# Designing a minibinder against a Bacteroidales DNA alkylation repair protein

An arginine on one of the target's helices stood out at this site, hydrogen bonding to the binder's backbone while nonpolar binder side chains lay against it. The target was a DNA alkylation repair protein from Bacteroidales, and the binder was an 89-residue miniprotein. All structures and outcomes here were predicted by a model, and none was verified by measurement.

Target sequence: MIEVFPINKESEQLFKEVSRRIFRLQNGRSLDSMERIGADTRGQIGASYLSLKNLAGQYRSDLKLAQLLWGTKKREEQIVACFLFPVQELITEKITQLISFSYNFEIAEYFGTLVLAQREDVEQLVNEYLHSDTPFLQAAALTAIGRSRIIRKANSPFTDSYIRNVDRNKFTDTHVQKIYERINIFLKDEKK

Starting binder sequence: MSEEEKEEIEEKIKELKKKVKKEVEEVNAEEVIDLIKEFLEENKDLLDEEDVDDLLHSLKKHIYEVGMENINVLPSFYDYVFDEMDKLK

Backbone model:
Amino acid sequence: MIEVFPINKESEQLFKEVSRRIFRLQNGRSLDSMERIGADTRGQIGASYLSLKNLAGQYRSDLKLAQLLWGTKKREEQIVACFLFPVQELITEKITQLISFSYNFEIAEYFGTLVLAQREDVEQLVNEYLHSDTPFLQAAALTAIGRSRIIRKANSPFTDSYIRNVDRNKFTDTHVQKIYERINIFLKDEKK
Amino acid sequence: MSEEEKEEIEEKIKELKKKVKKEVEEVNAEEVIDLIKEFLEENKDLLDEEDVDDLLHSLKKHIYEVGMENINVLPSFYDYVFDEMDKLK
């Protein structure tokens, strides 16, 4: 065992409680709907994002609980964790580690939306991650750009000029390329 | 297209966007595509190729904005819907 979470009776009880509630949601959820749109359902029991969001909303931000959930490397637990992280209290090295430990690209995108996009230093983090060679970091960063544009509008640091200057040649992973294409929706091509 | 036809099509587009927004909020990807297909078929005599391209771009932006504002949709929702929309060009 390379990493052991500290023994904390309250945190372990909350983690077990949340895990059981996630499991109950997954037994009654629609894997068929996810499969119809091409979502990867392998290794999942199919709780919807909305049901997981509603569950998470019943708990306060809690770093220890979020870390326990995230550490499972399971889709549903990591989605709930994204709502529970105390966003502004995470140090940069931890954020990089968390994104790199994502279950899949879907989770990296949720982390980008729910955690990274809310950070005061989001521009600095995105700049760093777009220059990395790590696809999950690139995915989270591109997703955070899109979310920031929508929720911050004119106050977003990710202007049209910023997006035009993103070096698309760094993005070799197909999932990352698709996320990049989504944010280009904010740009309309100038005429040739 | 006459000025009356332009006003009619613009009003129809507003109604389409309302319907699409509802289906995006409910994560009904196939219903989004069906709405768009039906709209294009019903109005094909009024919309040239450039009009369709402009409409689909506007709809993609609308869908992305609704989805990202509400955080209700799977990332693969966008992949499916945008890929299907590209087939309509």
């Amino acid at each position: 065992m390379i990493e052991v979470f500290p023994i904390n009776k309250e945190s372990e009880q909350l983690f077990k409680e949340v895990s059981r509630r996630i499991f109950r949601l997954q037994n009654g959820r629609s894997l068929d709907s996810m499969e119809r749109i091409g979502a990867d359902t392998r290794g999942q029991i199919g709780a919807s994002y909305l049901s997981l969001k509603n569950l998470a909303g019943q708990y306060r931000s809690d770093l220890k609980l979020a870390q326990l959930l995230w550490g499972t490397k399971k889709r549903e637990e990591q989605i709930v964790a994204c709502f529970l992280f105390p966003v502004q209290e995470l140090i940069t090295e931890k954020i990089t580690q968390l994104i790199s430990f994502s279950y899949n690209f879907e989770i990296a995108e949720y982390f980008g939306t729910l955690v990274l996009a809310q950070r005061e230093d989001v521009e600095q983090l995105v700049n760093e991650y777009l220059h990395s060679d790590t696809p999950f970091l690139q995915a989270a960063a591109l997703t955070a750009i899109g979310r920031s544009r929508i929720i911050r509008k004119a106050n977003s640091p990710f202007t049209d000029s910023y997006i035009r200057n993103v070096d698309r040649n760094k993005f070799t992973d197909t999932h990352v390329q698709k996320i990049y294409e989504r944010i280009n929706i904010f740009l309309k091509d100038e005429k040739k | 297209m006459s000025e009356e036809e332009k006003e009619e099509i613009e009003e129809k587009i507003k109604e389409l966007k309302k319907k699409v927004k509802k289906e995006v909020e409910e994560v009904n990807a196939e219903e989004v595509i069906d709405l768009i297909k039906e709209f294009l078929e019903e109005n094909k005599d009024l919309l040239d190729e450039e009009d369709v391209d402009d409409l689909l771009h506007s709809l993609k932006k609308h869908i992305y904005e609704v989805g990202m504002e509400n955080i209700n949709v799977l990332p693969s929702f966008y992949d499916y819907v945008f890929d299907e929309m590209d087939k309509l060009k």

That arginine was R147. The binder's third helix ran past it and the target's I150, I185 and F186. A binder loop then reached the target's Y49, and the fourth helix met the target's E106, E109, Y110 and R182. Each design was made from and compared with the baseline, the best design up to that point.

1. N72D was predicted to be very harmful. In the binder's loop, N72 had only grazed the target's Y49, L50 and K53. Aspartate packed against the first two and formed a salt bridge with K53, but the binder shifted and lost contact with the target's M34, A39 and K178. The attractive new charge pair may have come at the expense of the wider fit.

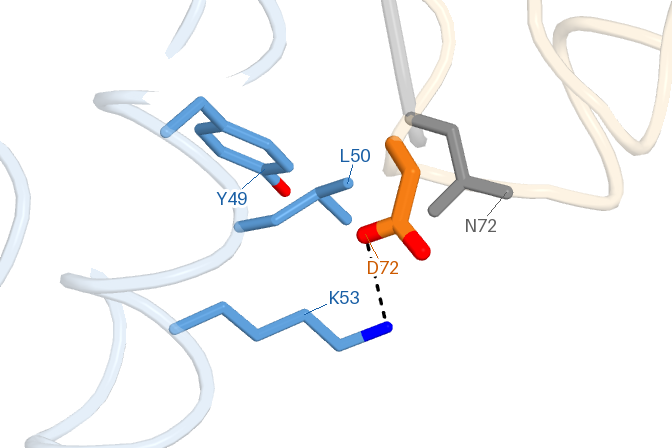
N72D beside the target's Y49, L50 and K53, with the old side chain gray, the new one orange and target residues blue. Throughout, dashed lines are the polar contacts of just the one model drawn; the text counts only contacts that most of the models share.

2. P75V came out behind in the prediction. At the start of the fourth helix, proline had rested against the target's E106, E109 and Y110, whereas valine kept only E109. Proline's compact ring probably fitted this surface better than a branched side chain did.

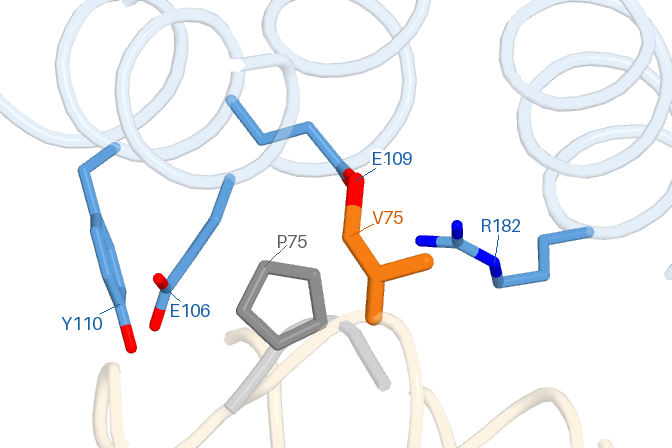
P75V with the target's E106, E109, Y110 and R182.

3. With H57L, computed binding went up, and this design became the baseline. On the third helix, histidine had touched the target's I185; leucine lay against its K188 and E190, perhaps suiting the nonpolar stems of those charged side chains. The binder's acidic D48, E50 and D51 also gained contacts with K191 and K192 in the target's tail.

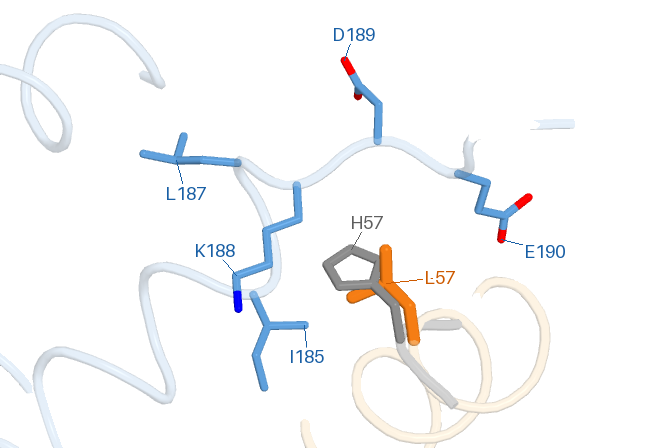
H57L near the target's I185, K188 and E190.

4. I71T was predicted to be harmless but no improvement, and it was not kept. In this baseline, the loop isoleucine had no stable contact. Threonine hydrogen bonded to the target's K53, made a backbone hydrogen bond to its Y49 and touched its L114, yet these additions brought no clear gain.

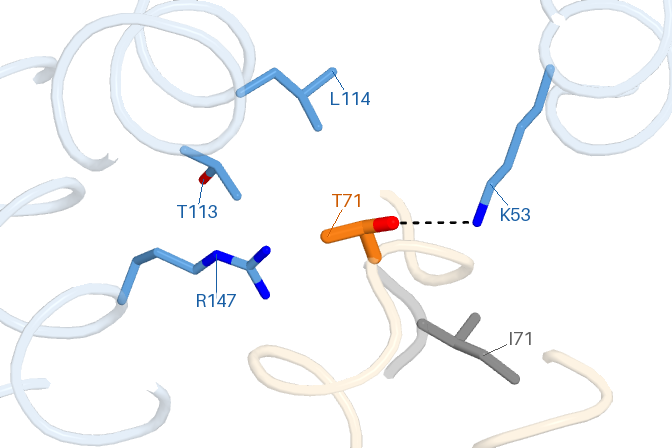
I71T with the target's K53, T113, L114 and R147, the old binder overlaid on the new pose.

5. N72I/L74D came out far behind in the prediction. In the baseline, the binder's N72 had brushed the target's Y49, and its L74 had rested on the target's M34. The variant could not be placed reliably, so there were no new contacts to interpret, and neither substitution could be blamed alone.

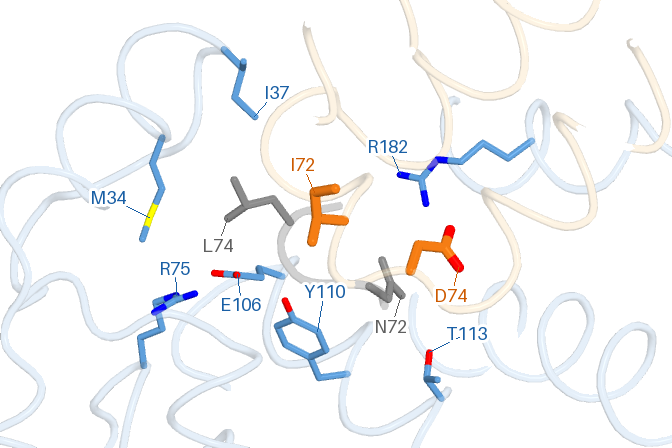
N72I/L74D laid onto the earlier pose, near target residues including M34, I37 and Y110.

6. M68Y sent computed binding down. Methionine, late in the third helix, had packed against the target's R147 and I150. Tyrosine kept both, along with the backbone hydrogen bond to R147, and also reached the target's T143 and G146. The contacts did not explain the decline, though a rigid ring may fit here less comfortably than a flexible chain.

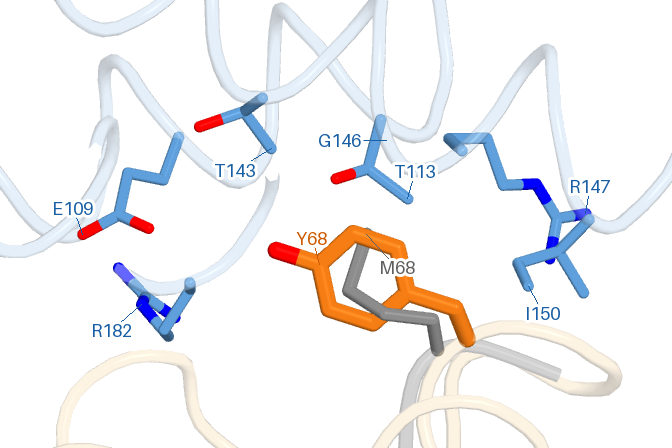
M68Y among the target's T143, G146, R147 and I150.

7. E50L was predicted to be harmful. Glutamate, early in the third helix, had lain against the target's K191 and K192. Leucine made no lasting contact, and the binder's D48 and D51 lost their salt bridges to K192. The acidic residues seemed to hold the positively charged tail as a group.

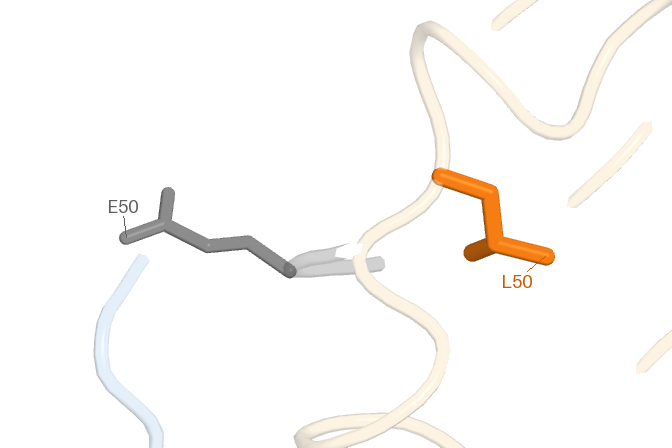
E50L with the old binder overlaid on the new pose and no target residue near enough to draw.

8. E69R/S76Y came out ahead in the prediction, and both substitutions joined H57L in the baseline. At the end of the third helix, arginine kept the backbone hydrogen bond to the target's R147 and added packing and a hydrogen bond at the target's I150, despite the like charge of its nearby K153. On the fourth helix, serine had touched the target's A39, while the larger tyrosine covered its I37 too. Either substitution, or both, could have supplied the gain.

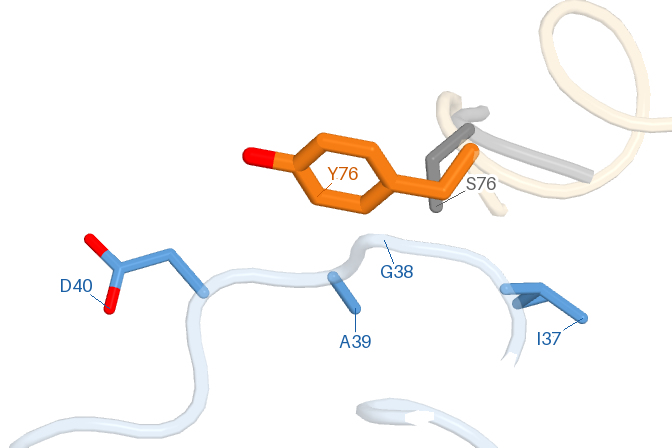
S76Y beside the target's I37, G38, A39 and D40.

9. L74D was predicted to be helpful and was carried forward. Leucine had only skimmed the target's E106 and Y110, and aspartate made similarly faint contact. Nearby, however, the binder's N72 now packed against the target's L50 and hydrogen bonded to its K53, suggesting a better-seated loop. This cast suspicion on N72I in design 5, although the baseline had changed since then.

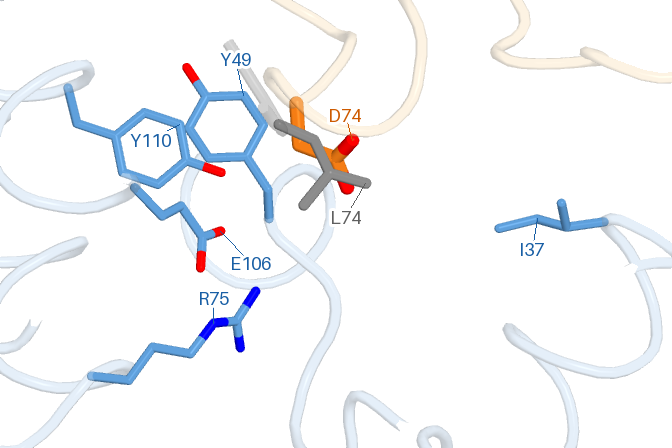
L74D with the target's Y49, R75, E106 and Y110.

10. N28Q left computed binding about the same, so the baseline stayed. This loop asparagine had scarcely reached the target's R36, and glutamine found no consistent partner. The position appeared to be peripheral.

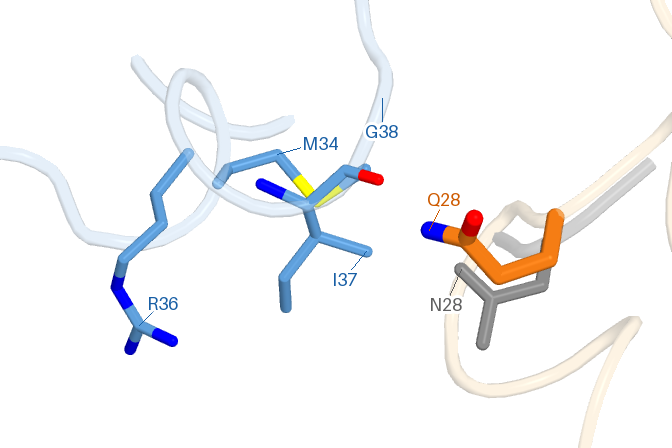
N28Q near the target's M34, R36, I37 and G38.

11. With E50D/Y76K, computed binding went down. Aspartate preserved the contacts with the target's K191 and K192 and added a salt bridge to K191. The binder's Y76 had by now settled against the target's Q44 and E106, and lysine lost both contacts. Losing the ring was the likelier cause, but it was not tested separately.

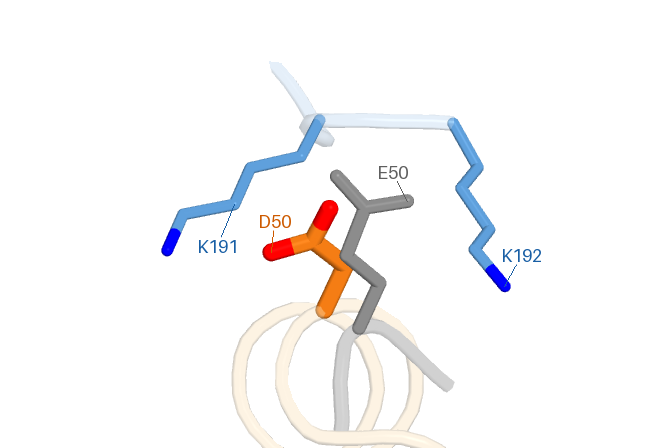
E50D beside the target's K191 and K192.

12. M68Y, made on the newer baseline, came out behind in the prediction. Tyrosine retained methionine's contacts and added the target's T113, but the binder's E65 lost the target's I150, and its R69 and I71 lost the target's R147. Together with design 6, this suggested that extra bulk was poorly accommodated here.

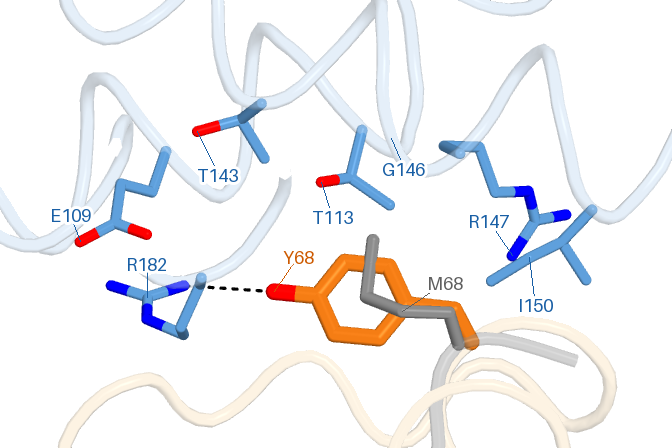
M68Y among the target's T113, R147 and I150.

13. E65D/I71G was predicted to be very harmful. On the third helix, glutamate had spanned the target's I150 and F186, while the shorter aspartate reached only I150. Glycine kept the backbone hydrogen bond to the target's Y49 but lost isoleucine's packing against its R147. Reduced packing and a looser loop could both have contributed.

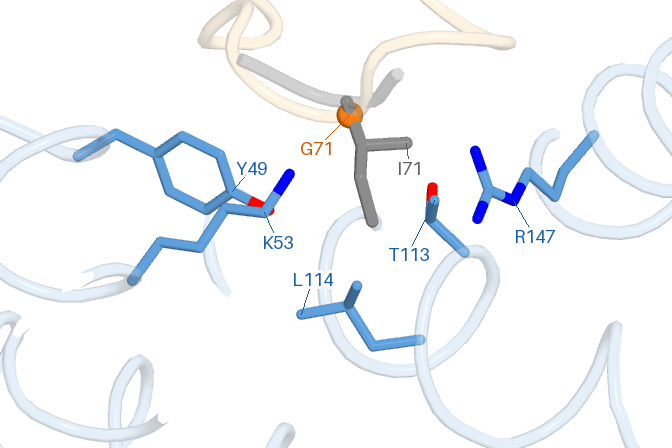
I71G with the target's Y49, K53, L114 and R147.

14. Y64D drove computed binding sharply down. From the third helix, tyrosine had nestled against the target's G146, R182 and F186. With aspartate, the binder adopted a different pose, in which this residue merely grazed the target's D40. A small charged group apparently could not replace the broad ring as an anchor.

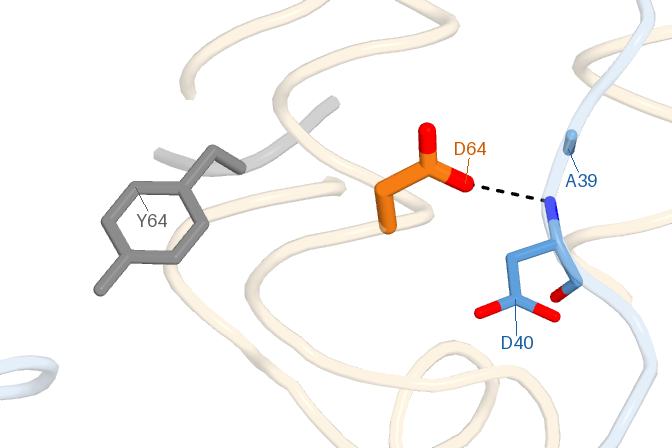
Y64D near the target's A39 and D40, the old binder overlaid on the new pose.

15. Y64W/I71G came out far behind in the prediction. Tryptophan held on to the target's R182 and F186 but not its G146, and glycine again gave up the target's R147. Sharing a large loss with design 13 made I71G a suspect, but neither design isolated it, and tryptophan's own effect remained unknown.

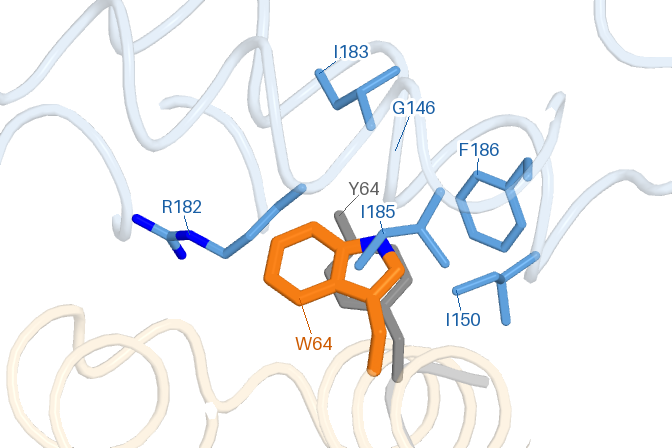
Y64W among the target's G146, I150, R182 and F186.

16. N72K was predicted to be strongly harmful. Asparagine had packed against the target's L50 and hydrogen bonded to its K53. Lysine lost that bond and only brushed the target's Y49 and L50. Since aspartate had also fared badly, charge repulsion seemed an incomplete explanation; the loop probably favored a small, neutral amide.

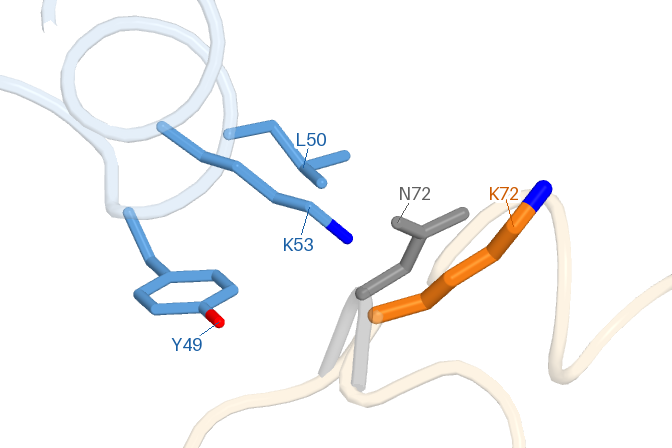
N72K beside the target's Y49, L50 and K53.

The best overall was design 9, carrying H57L/E69R/L74D/S76Y. It came out far ahead of the starting binder in the prediction, with a confidently modelled interface.

Final binder sequence: MSEEEKEEIEEKIKELKKKVKKEVEEVNAEEVIDLIKEFLEENKDLLDEEDVDDLLLSLKKHIYEVGMRNINVDPYFYDYVFDEMDKLK

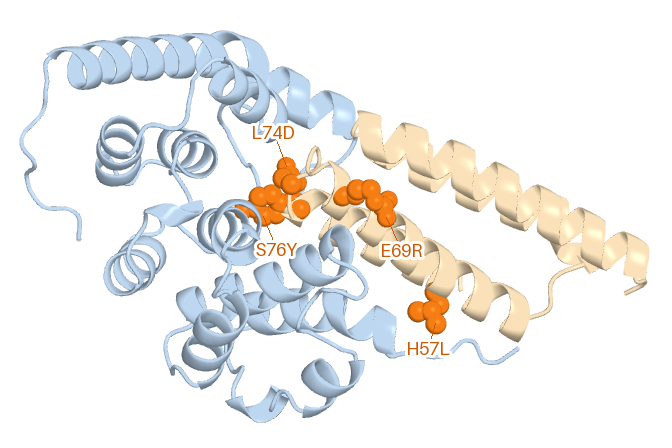
The final complex, with the target pale blue, the binder pale orange and the side chains of H57L/E69R/L74D/S76Y as orange spheres.

Against this target, the predictions favored a binder with aromatic Y64 against the target's G146, R182 and F186, flexible M68 against its R147 and I150, and compact P75 against its E106, E109 and Y110. They also favored leucine at binder position 57 and an acidic cluster around position 50, facing the target's lysine-rich tail. In the binder's loop, they preferred neutral N72 beside the target's K53 and aspartate at position 74, while position 71 accepted isoleucine or threonine. The binder's R69 and Y76 were favored as a pair.

The predictions disfavored a charge at binder position 72, aspartate at 64, tyrosine at 68, valine at 75, leucine at 50 and, less certainly, glycine at 71. Extra contacts alone did not ensure better computed binding, especially where other binder residues lost theirs.